# A minibinder against a Methylophilaceae transmembrane protein

The target was a transmembrane protein from Methylophilaceae, possibly a single domain of it.

Target sequence: MLLAWLGFACLLLISQISHAAASDDIARGKQVAQIVYGIVSYTRWPAPFPELQLCITGDTRYADALMAGAPNPMHPRITVRQLALHTPEAVAQCQIAYLGTMENGERESLLAQLIGQPVLIISEPPPSCSAGGMFCLLFREDNVYFEVNLDTIARSGLRVHPNVLQLGKRKASP

Starting binder: MEWYLTKEEWFREAGKIVIKEAKKEGLPKEEMKEEFINFYKKQMKNLLKGRKKKKQKKIKKKFKKIIKEVLEELDKE

Folding the sequences together gives this model.
């Protein structure tokens, strides 16, 4: 009887942990969307586009709010698409690439198609921006930050305003 | 601010923003310097990767001057 109560209490605790983690993922997904669309607003492409294609690929954890679209109207308009990982040439035709987790060989192949092209690259962790990419998301406590790779951005022909670095800063603790 | 910045101009402006945001967070001056230096080290590592030694030396010289100037401005505040 005592062992059955302990087993029941452990099951309840596991259920509570799972529910809290799902709530944190939703809140973090909203923060990610705000940051991604913020980075886009600080970016200019070398050619005019009537609309921007934001392509999501790889195994993403926080992309659901991105799929819902920008919280405010943007100019040019942004169309969000999910693309299969097997289509690196299709991702290279997008203006924005949001990268989830993928195997190292797949990531290397995709980045080989994107680096030097005017494609804004934003990645979920891992890996860090030292392995390539332009903006690489980091999660600390309740905040979303990013690393930036200036060399990759400079090779792309994109123009990114330095004020982008104001995004994702945490507030000072009291 | 102009959208057509050289890499050096962009790095200078970005460095000033890193310090400005650290100041808004209430960090003491020594921690503001650490944030800027860490930003610098990451960018230098990326800029130098795969380049010949002569090119690396030229890049280091340009960016060391910018970093010194930004830190001197912070010390005067």
């Amino acid at each position: 009887m005592l062992l059955a109560w302990l087993g029941f209490a452990c099951l309840l605790l596991i259920s509570q942990i799972s529910h809290a983690a799902a709530s944190d993922d939703i809140a973090r997904g909203k923060q990610v969307a705000q940051i991604v669309y913020g980075i886009v607003s600080y970016t200019r492409w070398p050619a005019p586009f009537p609309e921007l294609q934001l392509c999501i690929t790889g195994d993403t954890r926080y992309a659901d709010a991105l799929m819902a679209g920008a919280p405010n109207p943007m100019h040019p308009r942004i169309t969000v698409r999910q693309l299969a990982l097997h289509t690196p040439e299709a991702v290279a035709q997008c203006q924005i690439a949001y990268l989830g987790t993928m195997e190292n060989g797949e990531r290397e192949s995709l980045l080989a198609q994107l680096i030097g092209q005017p494609v804004l690259i934003i990645s979920e962790p891992p890996p860090s921006c030292s392995a390539g990419g332009m903006f690489c998301l980091l999660f600390r406590e309740d905040n979303v930050y990013f690393e930036v790779n200036l060399d990759t951005i400079a090779r792309s022909g994109l123009r990114v305003h330095p004020n982008v670095l104001q995004l994702g800063k945490r507030k000072a603790s009291p | 601010m102009e959208w057509y910045l050289t890499k050096e101009e962009w790095f200078r402006e970005a460095g000033k923003i890193v310090i400005k945001e650290a100041k808004k967070e209430g960090l003491p001056k020594e921690e503001m310097k650490e944030e800027f230096i860490n930003f610098y080290k990451k960018q230098m590592k990326n800029l130098l990767k795969g380049r010949k030694k002569k090119k690396q030396k030229k890049i280091k010289k340009k960016f060391k001057k910018i970093i010194k100037e930004v830190l001197e401005e912070l010390d005067k505040e």

Every structure and binding outcome here was computed, and none was measured.

## Trial 1: p.Glu13Gln and p.Ala14Leu

Against the running best, still the starting binder, p.Glu13Gln with p.Ala14Leu was predicted to lose on binding. Both positions lay in the binder's first helix. Gln13 rested on target Pro162, as Glu13 had. Ala14 had only grazed target Pro162 and Leu165, whereas leucine pressed against both and reached Leu150, while binder Ile17 lost target Asn163. The extra bulk may have crowded this hydrophobic patch, and the pair was dropped.

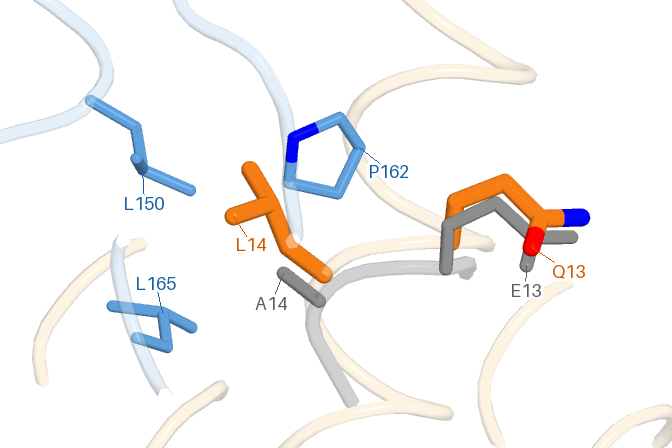
Binder p.Glu13Gln and p.Ala14Leu beside target Leu150, Pro162 and Leu165, with old side chains gray, new ones orange and target residues blue. Dashes in these pictures mark polar contacts in a single prediction; the text follows the consensus of the predictions, so the two can differ.

## Trial 2: p.Ile17Met and p.Lys20Ser

The binder carrying p.Ile17Met and p.Lys20Ser underperformed the running best in predicted binding. Further along the first helix, Ile17 had covered target Pro162, Asn163 and Leu165, but methionine let go of Pro162. Ser20 gave up lysine's faint touch on target Gln166, and binder Trp10 lost its hydrogen bond to the backbone of target Val160. These losses plausibly outweighed some new packing elsewhere, though neither mutation could be blamed alone. Neither was kept.

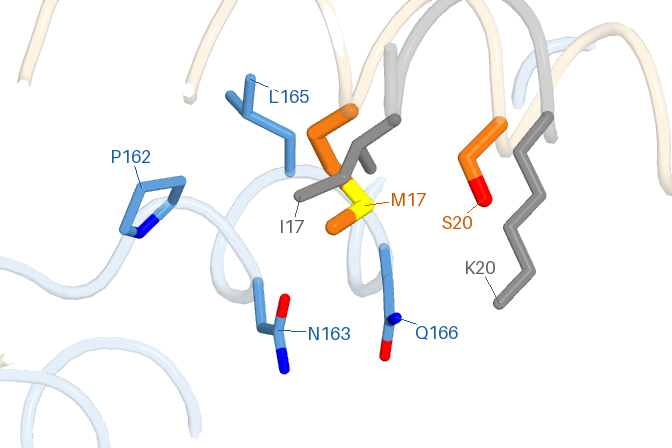
Binder p.Ile17Met and p.Lys20Ser near target Pro162, Asn163, Leu165 and Gln166.

## Trial 3: p.Ala14Gly and p.Ile17Val

With p.Ala14Gly and p.Ile17Val, predicted binding held about level. Glycine brushed target Pro162 and Leu165 much as alanine had. Valine, one carbon shorter than isoleucine, kept target Asn163 and Leu165 but fell short of Pro162. Either both trims were harmless or their effects cancelled, and the starting binder remained the running best.

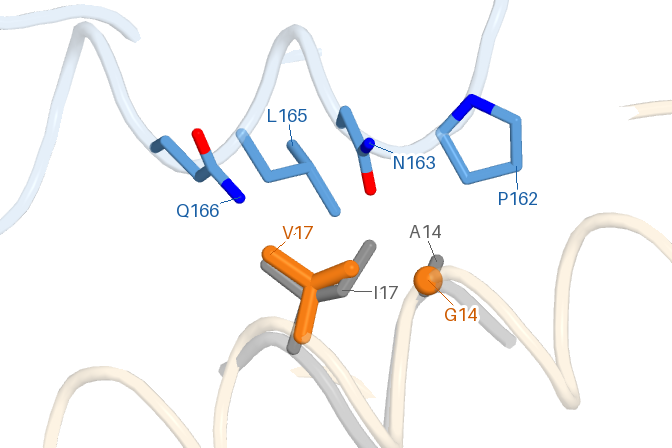
Binder p.Ala14Gly and p.Ile17Val near target Pro162, Asn163, Leu165 and Gln166.

## Trial 4: p.Glu2Asn and p.Ala14Gly

According to the model, p.Glu2Asn with p.Ala14Gly likely enhanced binding. In the binder's N-terminal loop, Glu2 had made no lasting contact, while Asn2 lightly met target His161. Gly14 stayed at the edge of target Pro162 and Leu165, and binder Phe11 eased away from target Leu150. Removing a charge or a methyl group might have let the binder settle closer, but such small contact changes did not clearly explain the gain. Both mutations were carried forward in the new running best.

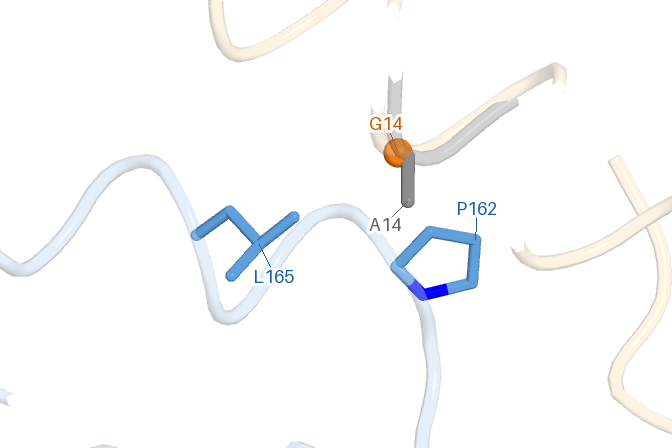
Binder p.Ala14Gly beside target Pro162 and Leu165.

## Trial 5: p.Ile17Val

Against the running best, p.Ile17Val on its own was expected to lose on binding. Valine retained target Leu165 but lost Pro162 and Asn163, and a new salt bridge from binder Lys7 to target Asp151 did not make up the difference. Isoleucine's extra reach seemed useful in this background, although the same trim had been tolerated as part of trial 3. Ile17 stayed.

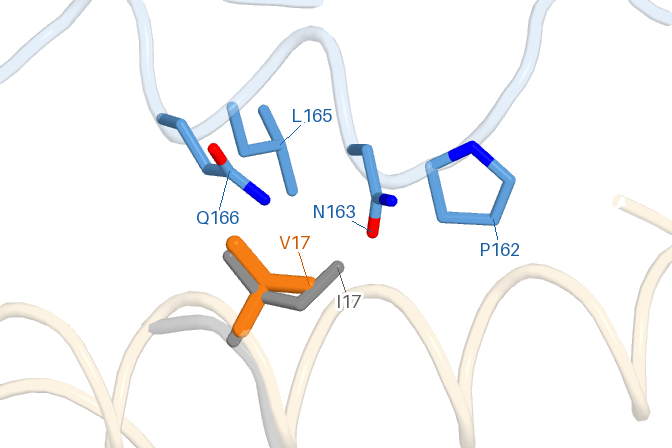
Binder p.Ile17Val near target Pro162, Asn163, Leu165 and Gln166.

## Trial 6: p.Gln43Asn

The binder carrying p.Gln43Asn fell far below the running best in modelled binding. From the second helix, Gln43 had hydrogen-bonded to the target backbone at Val148 and Leu150. Asparagine offered the same amide on a shorter stalk and reached only Leu150. Because hydrogen bonds to backbone demand close control of distance and angle, glutamine's length was probably what let it bridge the site. Gln43 was retained.

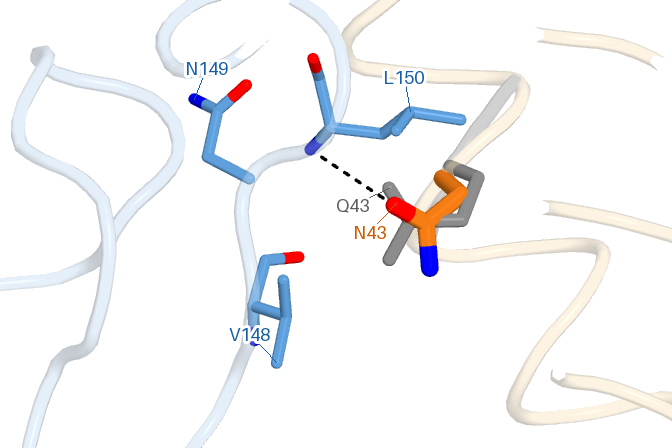
Binder p.Gln43Asn beside target Val148, Asn149 and Leu150.

## Trial 7: p.Leu5Phe

With p.Leu5Phe, predicted binding improved. Leu5, in the N-terminal loop, had leaned on target Pro162, and phenylalanine kept that contact while extending to His161. A flat aromatic ring suits the rings of histidine and proline, so broader coverage was the likely reason. This mutation joined Asn2 and Gly14 in the running best.

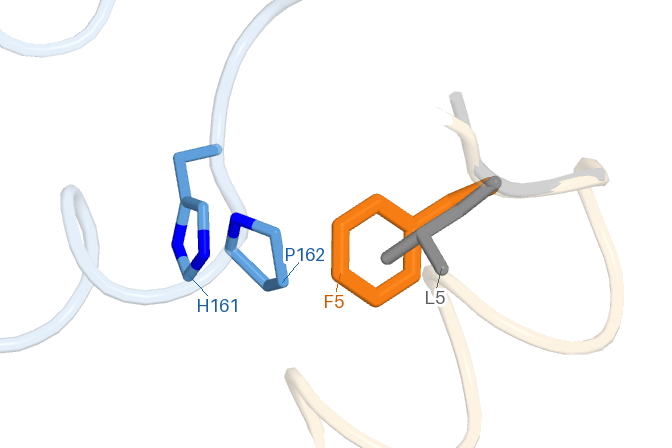
Binder p.Leu5Phe against target His161 and Pro162.

## Trial 8: p.Ile17Val and p.Lys20Arg

The model suggested that p.Ile17Val with p.Lys20Arg had little effect on binding. Valine again gave up target Pro162 and Asn163, keeping Leu165 and Gln166. Lys20 had by now no persistent contact, but arginine skimmed target Asn163 and Gln166, and binder Trp10 gained packing against target Val160. Those additions may have offset the smaller residue at 17. The running best was unchanged.

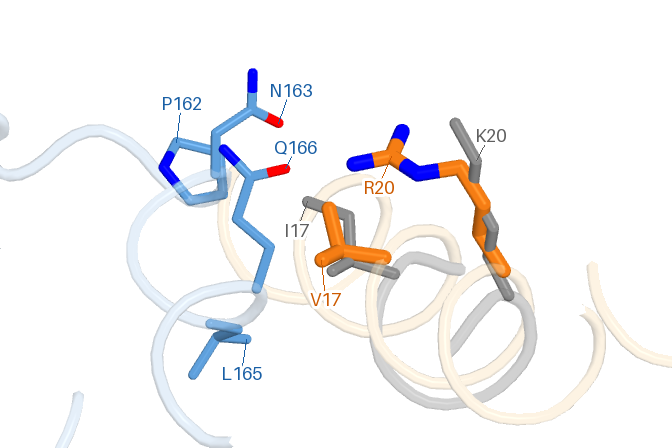
Binder p.Ile17Val and p.Lys20Arg near target Pro162, Asn163, Leu165 and Gln166.

## Trial 9: p.Trp10Ile and p.Lys24Leu

Against the running best, p.Trp10Ile with p.Lys24Leu was predicted to lose heavily, and the binder could no longer be placed reliably. Trp10, in the first helix, had lain against target Leu150, Pro162 and Leu165 while hydrogen-bonding to the Val160 backbone. Isoleucine has neither the broad ring nor its NH donor. Since binder Lys24 had not engaged the target, losing tryptophan was the likelier cause, though it was not tested alone. Both mutations were discarded.

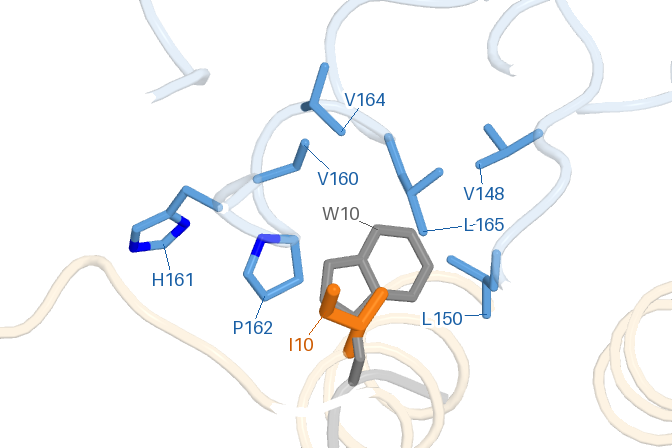
Binder p.Trp10Ile among target Val148, Leu150, Val160, His161, Pro162, Val164 and Leu165.

## Trial 10: p.Trp3Tyr

The binder carrying p.Trp3Tyr roughly matched the running best in computed binding. From the N-terminal loop, Trp3 had spread over target Tyr42, Thr43, Arg44, Arg159 and His161. Tyrosine lost Thr43, kept the rest and added a hydrogen bond to Arg44. Either aromatic ring appeared to suit this arginine-lined surface, and Trp3 stayed.

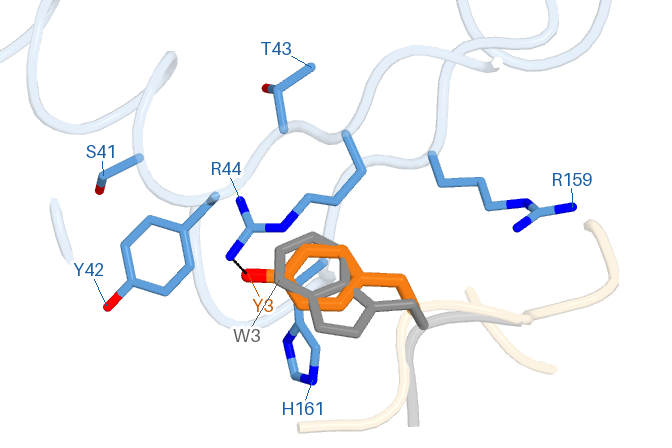
Binder p.Trp3Tyr near target Ser41, Tyr42, Thr43, Arg44, Arg159 and His161.

## Trial 11: p.Lys42Met and p.Leu47Ile

With p.Lys42Met and p.Leu47Ile, both in the second helix, predicted binding worsened sharply. Methionine still lay against target Glu147 but could not form lysine's salt bridge, and Ile47 largely withdrew from target Asp151, where leucine had rested. Binder Gln43 also lost its hydrogen bond to the target Leu150 backbone. New contacts, including a hydrogen bond from binder Asn46 to the target Val148 backbone, did not compensate. The lost charge pair and the disturbed glutamine may both have contributed, and neither mutation was kept.

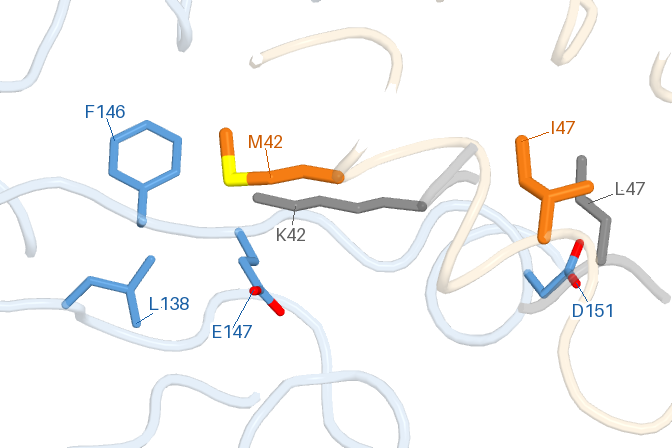
Binder p.Lys42Met and p.Leu47Ile near target Leu138, Phe146, Glu147 and Asp151.

## Trial 12: p.Ile17Tyr

By the model's account, p.Ile17Tyr likely diminished binding a great deal. Tyrosine kept target Leu165 and Gln166 but lost Pro162 and Asn163, and the binder shifted on the target. Binder Trp3, Glu21 and Phe39 came away from target Arg159, Gln166 and Leu165, respectively. The ring was probably too bulky for the space that isoleucine filled, and Ile17 was retained.

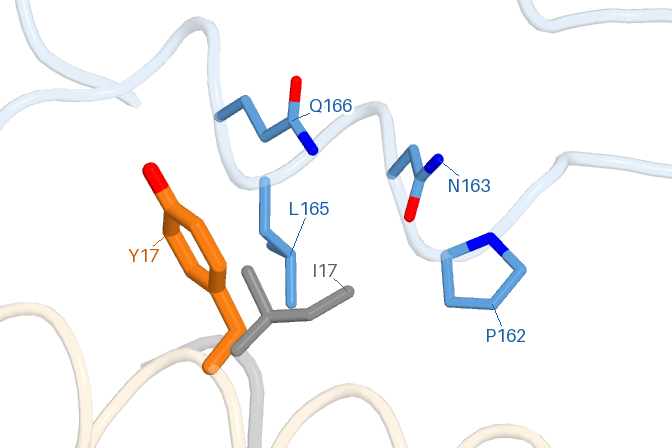
Binder p.Ile17Tyr near target Pro162, Asn163, Leu165 and Gln166.

## Trial 13: p.Glu13Gln

Against the running best, p.Glu13Gln alone was predicted to tie. Glutamine sat on target Pro162 just as glutamate had, so the charge seemed dispensable. This pointed toward Leu14 as the problem in trial 1, although the background had since changed. Glu13 stayed.

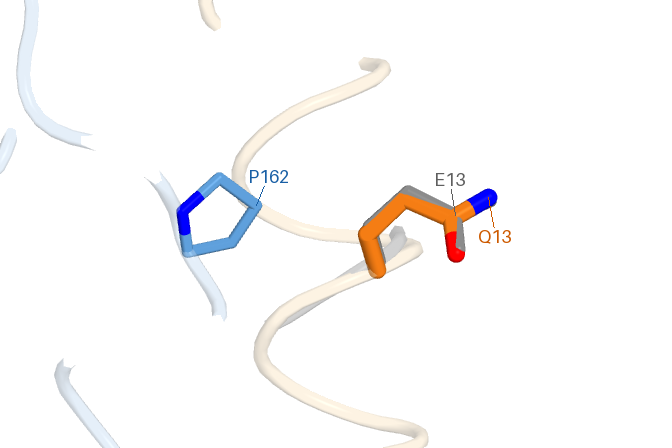
Binder p.Glu13Gln beside target Pro162.

## Trial 14: p.Glu13Ala and p.Lys24Arg

The binder carrying p.Glu13Ala and p.Lys24Arg performed about as well as the running best in predicted binding. Even alanine reached target Pro162, suggesting that the base of the side chain supplied this contact. Arg24, like lysine before it, stayed clear of the target. Neither mutation was adopted.

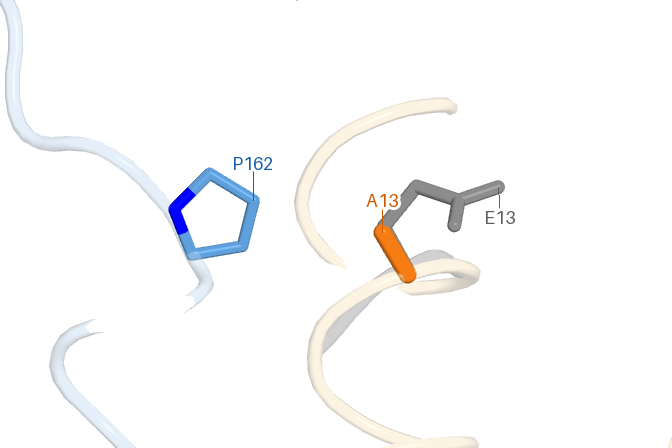
Binder p.Glu13Ala beside target Pro162.

## Trial 15: p.Tyr4Arg and p.Phe11Asp

With p.Tyr4Arg and p.Phe11Asp, predicted binding worsened greatly, and no dependable binding arrangement emerged. Tyr4, in the N-terminal loop, had lain along target Arg159, where another arginine would face a like charge. Phe11 had only grazed target Leu150, but aspartate would put a charge beside that hydrophobic patch and might destabilize the first helix. Either could have been responsible, and both were discarded.

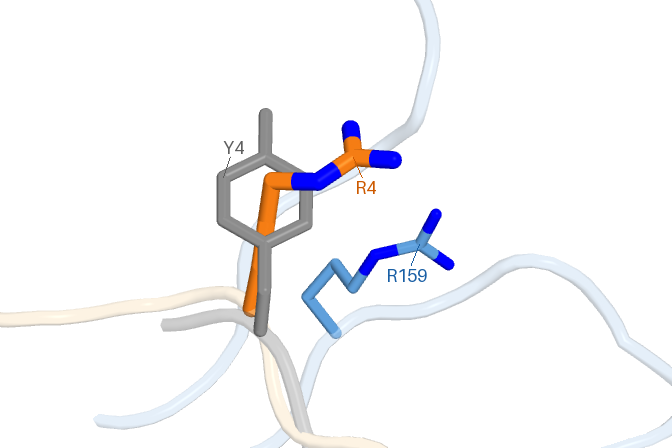
Binder p.Tyr4Arg beside target Arg159.

## What the target wants from a binder

The best design overall came from trial 7. It carried p.Glu2Asn, p.Leu5Phe and p.Ala14Gly, and was predicted to bind far better than the start, with a confidently modelled interface.

Final binder: MNWYFTKEEWFREGGKIVIKEAKKEGLPKEEMKEEFINFYKKQMKNLLKGRKKKKQKKIKKKFKKIIKEVLEELDKE

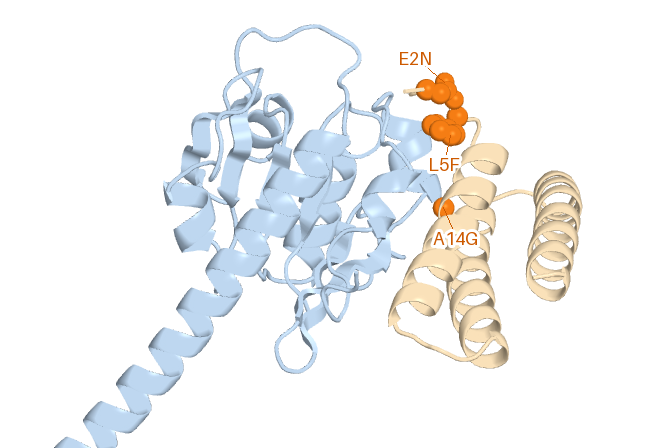
The final complex, with the target pale blue, the binder pale orange and side chains that differ from the start as orange spheres.

The predictions favored close hydrophobic coverage of target Leu150, Pro162 and Leu165. On the binder, that meant tryptophan at 10, also bonding to the target Val160 backbone, a tiny residue at 14 and isoleucine at 17. In the N-terminal loop they favored aromatic rings: tryptophan or tyrosine at 3, tyrosine at 4 against target Arg159, and phenylalanine at 5 over target His161 and Pro162. Asn2, whose backbone hydrogen-bonded to target His161 in the final model, helped only as far as its pairing with Gly14 could show.

Along the second helix, the predictions favored glutamine at 43 to span the target backbone at Val148 and Leu150, together with lysine at 42 opposite target Glu147 and leucine at 47 against Asp151. Binder Glu25 and Glu35 also paired with target Arg170, and binder Arg51 with Asp151, but these were untested. Position 13 tolerated varied side chains, and 24 accepted arginine.

The predictions argued most directly against shortening Gln43 or putting a bulky ring at 17. On the evidence of paired mutations, they also disfavored enlarging 14, replacing Trp10, removing the charge at 42, and introducing charges at 4 and 11.